# Tuning a minibinder along the strands of an AAA domain

The target was a dynein-related AAA ATPase domain-containing protein from Pseudomonadota, possibly just one domain of it: MPDNLYVIGTMNVADRSLALVDLAMRRRFAFVNLVPSFNAAWQQWCATKGLDEASIAHIQTRMQALNAEIAADRALGAQFQIGHSYVTPHEPVHDAQAWFAEVVQSEIGPLLHEYWFDTPERADKAIAQLLTLA

The starting design was an 87-residue minibinder: QQHYLYVRGKDNPKVQRLKKYLEKNQDFPTPLEAIKEAAKFLLGGPDTSVSFEEDGDYVTVIITRDGKTRRERFRKDGNNPIFLVRA

Modelled complex:
């Protein structure tokens, strides 16, 4: 690659550390962990995509409770927490409840079944708790 | 799963300063916003402005230095965007 070319990207690492990232990349690239943050910037972004304040607070509360459970699990820990990017809309949202349910069913749920593959009823319970109405 | 921003040039002092800056300033709603901030840090300067335009699946980086404007265009690539931009 030309010496005057910046390459900037993001990636999800399926395992818990950079140790599984290809050695050639680890030698050439600097890495910055993008930590979960359900902060004011995330809230403002969600609002610009059509989520109302109540829906944003609902999603935040549910995801924070889930992440607390993940962090407390001895087999998982804080590094397995699910980042706010999973619940950050990239297109306008017309039905917040339906959108969040789709995200839970299509992305978060399968991840929870990986986390608790030996105890699938635990993953099912966590999914149900995410989808519980106020 | 863990999300990482990666930047080529591990031994580049400016890239190391970017890394420290981003570790202290984690205010990014999406991976694309983190990439925009990294690009701004690397390309910007006292006489340089950097801005972004989004159009469908693409982002354009607009770099203005000493009254001259350069444009670099990239695909968003969903949740894992990648920018290749000349310094």
């Amino acid at each position: 690659m030309p010496d005057n070319l910046y390459v900037i990207g993001t990636m999800n690492v399926a395992d818990r550390s950079l140790a599984l990232v290809d050695l050639a990349m680890r030698r050439r690239f600097a890495f910055v962990n993008l930590v979960p943050s359900f902060n004011a910037a995330w809230q403002q972004w969600c609002a610009t995509k059509g989520l109302d304040e109540a829906s944003i607070a609902h999603i935040q509360t549910r995801m924070q409770a889930l992440n607390a459970e993940i962090a407390a699990d001895r087999a998982l820990g804080a590094q397995f927490q699910i980042g706010h990017s999973y619940v950050t809309p990239h297109e306008p949202v017309h039905d917040a409840q339906a959108w969040f349910a789709e995200v839970v069913q299509s992305e978060i749920g399968p991840l929870l079944h990986e986390y608790w593959f030996d105890t699938p009823e635990r993953a099912d319970k966590a999914i149900a708790q995410l989808l519980t109405l106020a | 799963q863990q999300h990482y921003l990666y930047v080529r040039g591990k031994d580049n002092p400016k890239v190391q300063r970017l890394k420290k800056y981003l570790e202290k300033n984690q205010d990014f709603p999406t991976p694309l916003e983190a990439i925009k901030e990294a690009a701004k840090f690397l390309l910007g300067g006292p006489d340089t402005s950097v801005s972004f335009e989004e159009d469908g699946d693409y982002v354009t980086v607009i770099i203005t230095r000493d009254g001259k404007t350069r444009r670099e265009r990239f695909r968003k690539d969903g949740n894992n965007p990648i920018f290749l931009v000349r310094a």

The site centred on two target strands, Leu5 to Asn12 and Phe29 to Asn33. The binder's first strand paired with both through backbone hydrogen bonds, while its last strand ran along target Tyr6 to Ile8. Its second helix covered target Ile8, the preceding loop reached target Trp45, and its N-terminus lay against target Tyr86 and Leu111.

All structures and binding outcomes here were computed, and none was checked by experiment.

## Mutant 1

R8Y + I35V + L84A left predicted binding about the same. Binder Tyr8 added contact with target Arg28, while the smaller Val35 lost target Thr10 and Ala84 only grazed target Leu5 and Val7. Gains and losses may have cancelled, and the starting design remained the reference.

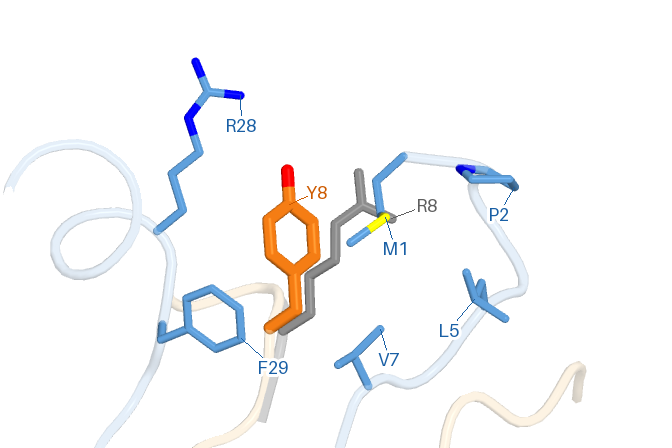
R8Y near target Met1, Val7, Arg28 and Phe29, with the old side chain gray, the new one orange and target residues blue. Here and below, any dashes link polar atoms that lie close in one sampled model; the text follows the consensus of the predictions, so the two can differ.

## Mutant 2

Q1L + D27Q made no appreciable difference to the modelled interaction. Binder Leu1 replaced a hydrogen bond to target Tyr86 with packing, and binder Gln27 traded a hydrogen bond to target Asn39 for contact with Ala41. Neither substitution was kept.

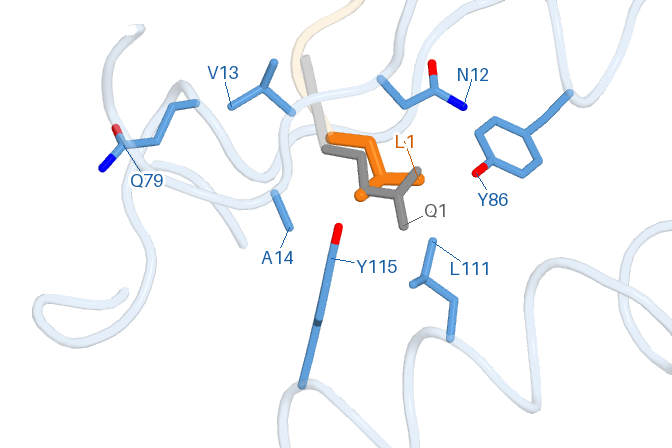
Q1L among target Ala14, Gln79, Tyr86, Leu111 and Tyr115.

## Mutant 3

Y4N + Y6F + I35S was predicted to improve binding and became the reference. In the binder's first strand, Asn4 kept the backbone bond to target Met11 but gave up tyrosine's packing. Binder Phe6 retained its contacts, including target Met11, Phe29 and Phe31, hydrophobic neighbours that probably had little use for a hydroxyl. Binder Ser35 only brushed the strand that isoleucine had covered, while Gln1 gained hydrogen bonds to target Asn12, Phe80 and Gln81. No single substitution could be credited.

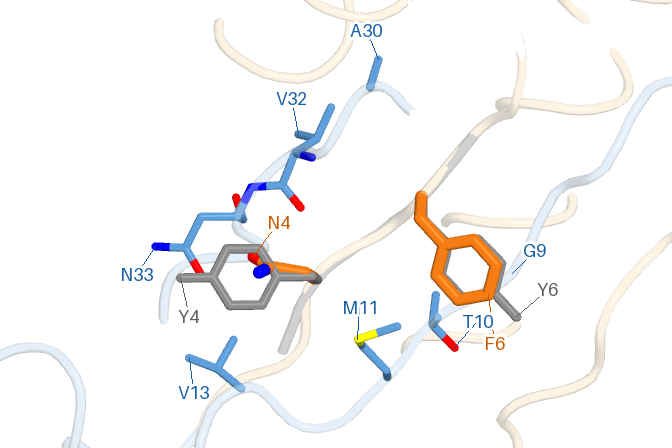
Y6F and Y4N beside target Gly9, Met11, Val13 and Asn33.

## Mutant 4

R8Y + G9N gave a poorer predicted binder. Binder Tyr8 again reached target Arg28, but Asn9 lost glycine's backbone bond to that residue. Glycine allows unusual backbone angles, which the loop leaving the binder's first strand may have needed.

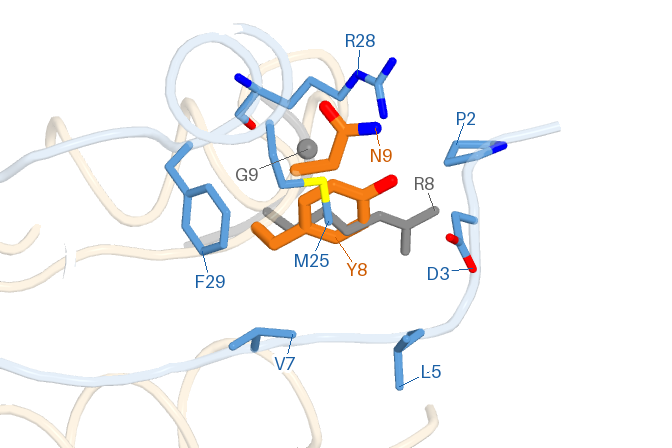
R8Y and G9N near target Val7, Met25, Arg28 and Phe29.

## Mutant 5

With R8Y + G9N + A39V, the modelled interaction also got weaker. Val39, in the binder's second helix, made fuller contact with target Ile8 than alanine had. Binder Asn9 again lacked the backbone bond to target Arg28, however, adding to the suspicion that glycine mattered.

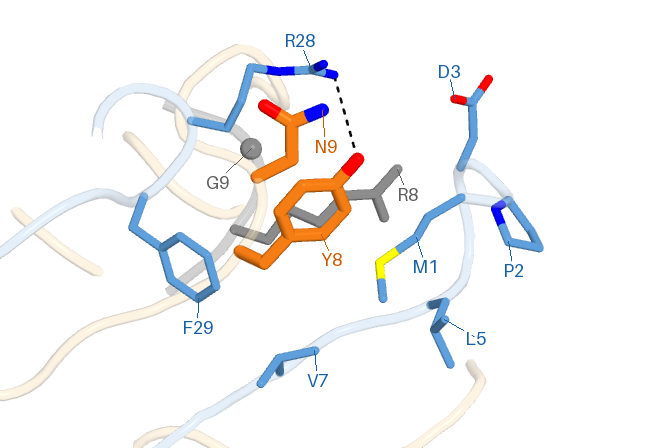
R8Y and G9N beside target Met1, Val7, Arg28 and Phe29.

## Mutant 6

R8Y + D27N was predicted to stabilize the complex, and both substitutions were carried forward. Binder Tyr8 lay against target Met1, Val7, Arg28 and Phe29, where a neutral ring plausibly fitted better than another positive charge. Binder Asn27 kept the hydrogen bond to target Asn39 but left Ala41. Neither change was isolated, though the result pointed to G9N as the earlier liability.

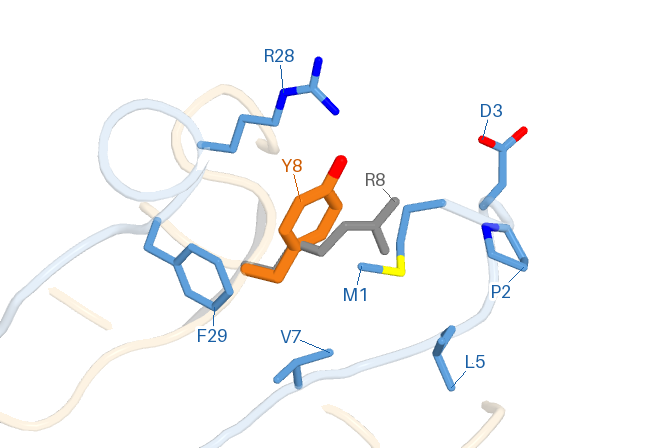
R8Y among target Met1, Val7, Arg28 and Phe29.

## Mutant 7

N27Y + L43F was predicted to impair binding severely. Binder Tyr27 touched target Asn39 without hydrogen bonding, while Phe43 added target Ile8 to its Tyr6 contact. The missing bond seemed an incomplete explanation, since mutant 2 had tolerated its loss. Elsewhere, binder Gln1 lost contacts with target Phe80, Gly83 and Tyr86.

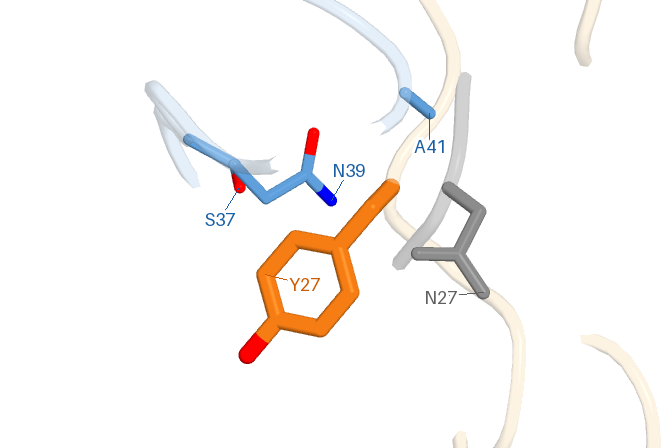
N27Y beside target Ser37, Asn39 and Ala41.

## Mutant 8

N27V + F83L was a far poorer predicted binder than the reference. Binder Val27 had no polar side chain to offer target Asn39, and Leu83, in the binder's last strand, kept its backbone bond to target Ile8 but lost the ring's packing. The same binder Gln1 contacts disappeared, leaving several possible causes.

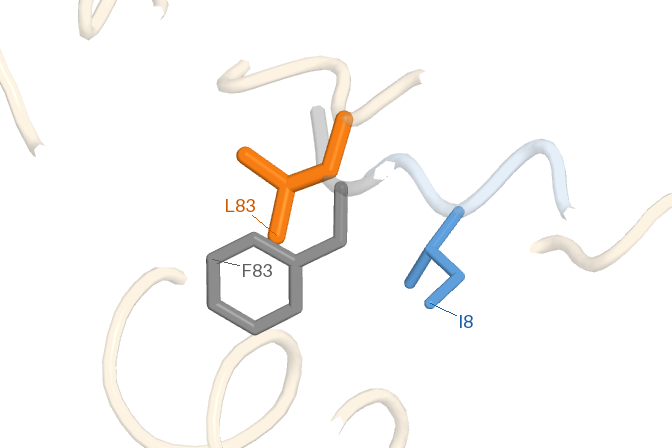
F83L next to target Ile8.

## Mutant 9

A39V + G78Y was predicted to boost binding, making it the new reference. Binder Val39 rested on target Ile8, which alanine had scarcely reached, and Tyr78 extended from a binder loop to target His90, where glycine had offered no steady contact. Either larger side chain could have helped by covering more surface.

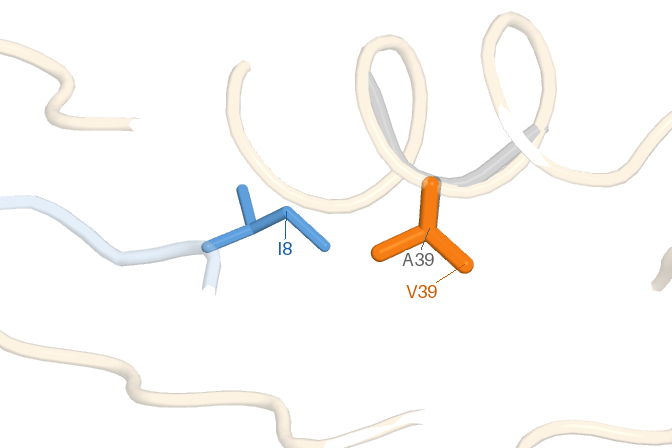
A39V next to target Ile8.

## Mutant 10

Q2I + L5M was predicted to destabilize the complex greatly. Binder Gln2 had hydrogen bonded to target Asn33 and the backbone of Ala78, Gln79 and Gln81, which isoleucine's side chain could not do. New packing by binder Ile2, and by Met5 against target Ile8 and Leu34, apparently failed to compensate.

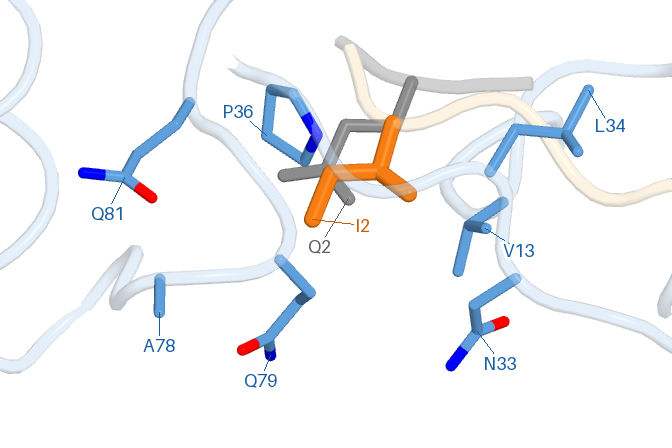
Q2I among target Val13, Asn33, Pro36, Ala78, Gln79 and Gln81.

## Mutant 11

The modelled interaction weakened with Q1Y + L22I. Binder Tyr1 packed broadly and hydrogen bonded to target Glu114, but lost glutamine's bonds to target Asn12, Phe80 and Gln81. Ile22, in the binder's first helix, still touched target Val32, so the terminus seemed the likelier cause.

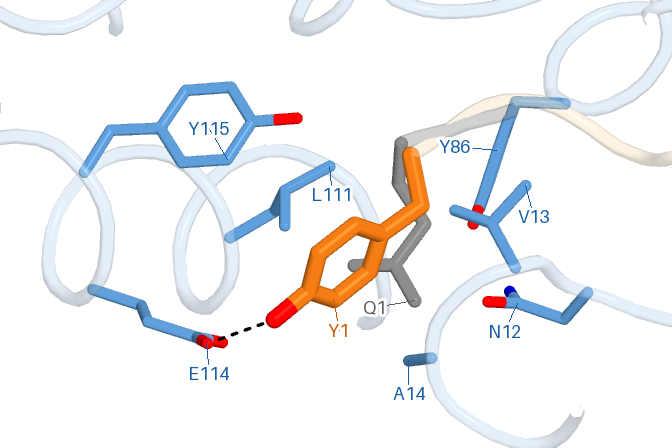
Q1Y among target Asn12, Tyr86, Leu111, Glu114 and Tyr115.

## Mutant 12

Q16N + P81N left predicted binding essentially unchanged and was not adopted. Binder Asn16 gave up only a glancing contact with target Ala30. Binder Asn81 preserved proline's backbone bond to target Thr10 and replaced packing with further hydrogen bonds, apparently an even exchange.

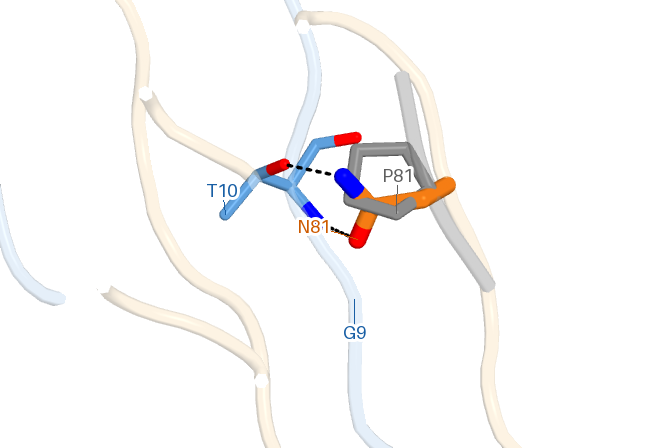
P81N beside target Gly9 and Thr10.

## Mutant 13

H3L + Y78Q was predicted to diminish binding sharply. Binder Leu3 stayed paired with target Leu34 but lost histidine's contacts with target Thr10 and Met11, and binder Gln78 no longer held target His90. Either ring may have mattered, as may binder Gln1 losing target Gly83, Tyr86 and Leu111.

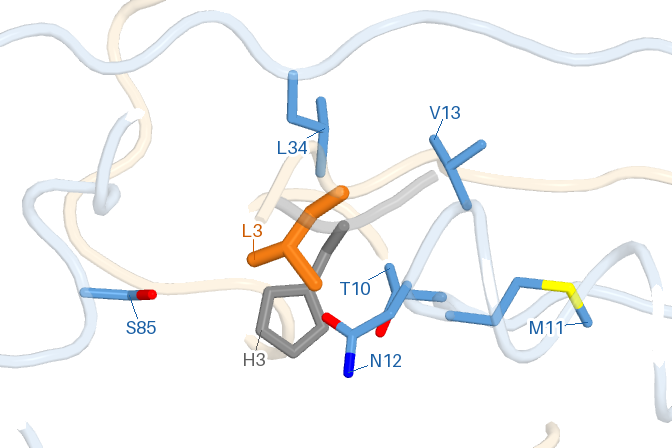
H3L among target Thr10, Met11, Asn12 and Leu34.

## Mutant 14

N12G + T30E made the modelled interaction much weaker. Binder Asn12 had hardly engaged the target, whereas binder Thr30 had sat against target Thr88. The longer, charged glutamate lost that contact and perhaps fitted poorly there. Binder Gln1 also lost backbone bonds.

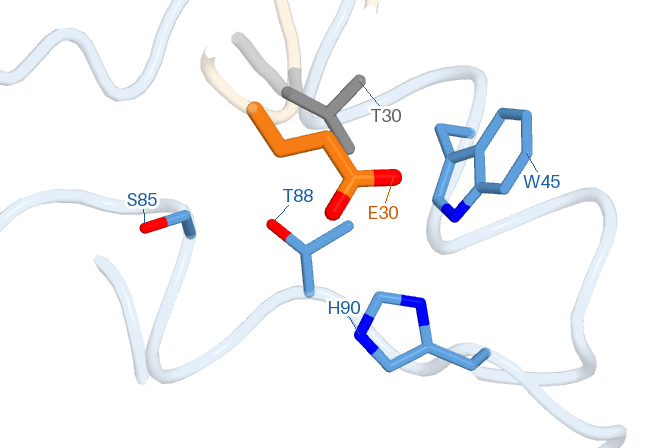
T30E near target Trp45, Ser85, Thr88 and His90.

## Mutant 15

N80H + F83W was about as good a predicted binder as the reference, which stayed in place. Binder His80 gained packing with target Met11, and Trp83 with target Ile8. Losses elsewhere, including the hydrogen bond from binder Ser35 to target Thr10, may have offset this.

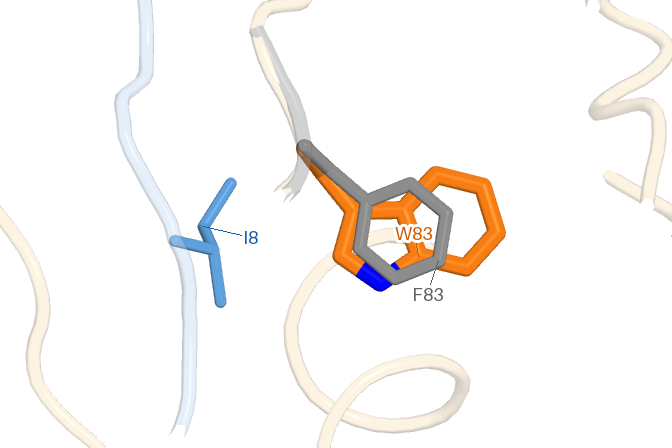
F83W next to target Ile8.

## Mutant 16

K14M + P29K + I82L was predicted to destabilize the complex markedly. Binder positions 14 and 82 made only marginal contacts before and after. Binder Pro29, however, had nestled against target Ala41, Trp42 and Trp45, and lysine lost the first two along with the backbone bond to target Thr88. Proline's compact, rigid ring probably suited this aromatic patch.

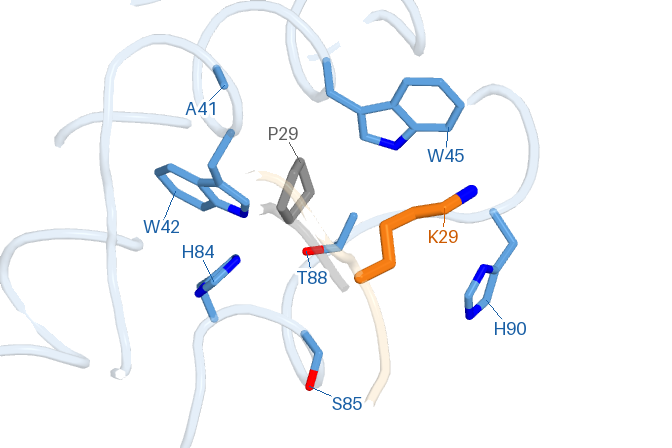
P29K among target Ala41, Trp42, Trp45 and Thr88.

## Mutant 17

K19Q + E33D + P81G produced a much poorer predicted binder. Binder Gln19 added a hydrogen bond to the backbone of target Phe31, but the shorter binder Asp33 no longer reached target Trp45. Binder Gly81 lost the backbone bond to target Thr10 that proline and asparagine had both held, perhaps through added flexibility.

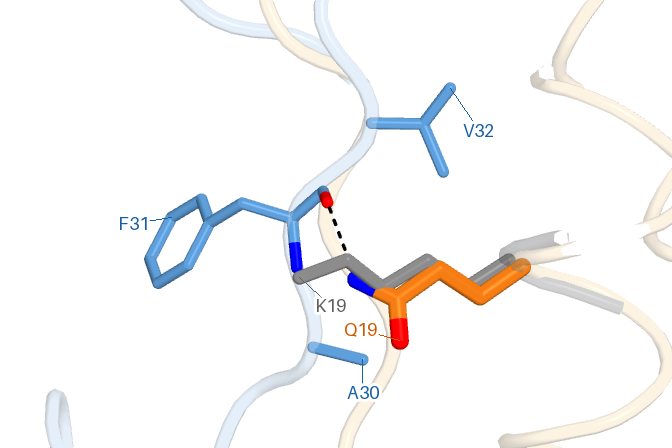
K19Q beside target Ala30, Phe31 and Val32.

## Mutant 18

P29Y + N80Y was predicted to impair binding greatly. Like lysine, binder Tyr29 lost target Ala41, Trp42 and the backbone bond to Thr88, while binder position 80 remained peripheral. This again suggested a need for proline, although binder Gln1 also lost contacts in both mutants.

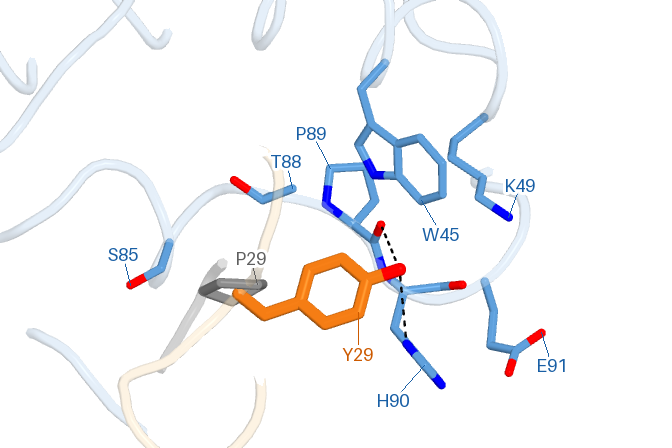
P29Y near target Trp45, Thr88 and His90, with the old binder laid onto the new pose.

## What this target wanted

The best design was mutant 9, a far better predicted binder than the start, carrying Y4N + Y6F + R8Y + D27N + I35S + A39V + G78Y: QQHNLFVYGKDNPKVQRLKKYLEKNQNFPTPLEASKEAVKFLLGGPDTSVSFEEDGDYVTVIITRDGKTRRERFRKDYNNPIFLVRA

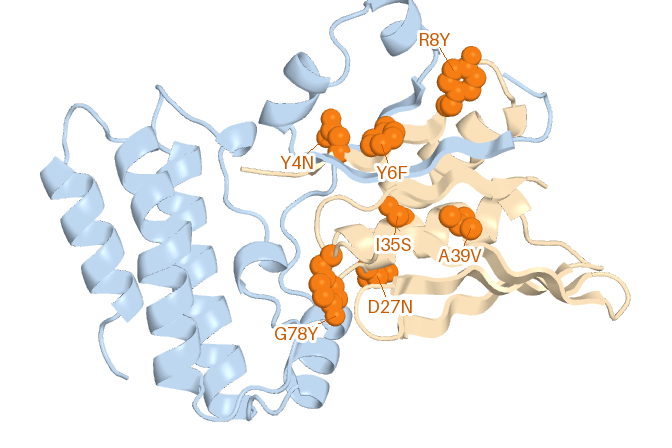
The final complex, with the target pale blue, the binder pale orange and side chains that differ from the start as orange spheres.

The predictions favored extensive backbone pairing through the binder's first and last strands, with aromatic binder residues at 6 and 8 against the surface around target Phe29. They also favored binder Val39 over target Ile8 together with Tyr78 on target His90. Small polar residues suited binder positions 4, 27 and 35, in the end hydrogen bonding to target Arg16 and Asn33, to Asn39, and to Thr10, respectively. Because substitutions always came in groups, these individual preferences remained inferences.

At the binder's N-terminus, the predictions favored polar Gln1, Gln2 and His3. Every large predicted loss coincided with binder Gln1 losing its backbone bond to target Gly83, even after distant substitutions, a link the contacts did not explain. Around target Trp45 and Thr88, the preferred binder residues were rigid Pro29, compact Thr30 and the longer Glu33.

The changes to avoid, by these predictions, were replacing binder Gly9 or Pro29, putting hydrophobic side chains at 2 or 27, and placing glycine at 81. Extra packing seldom made up for disturbed backbone hydrogen bonds.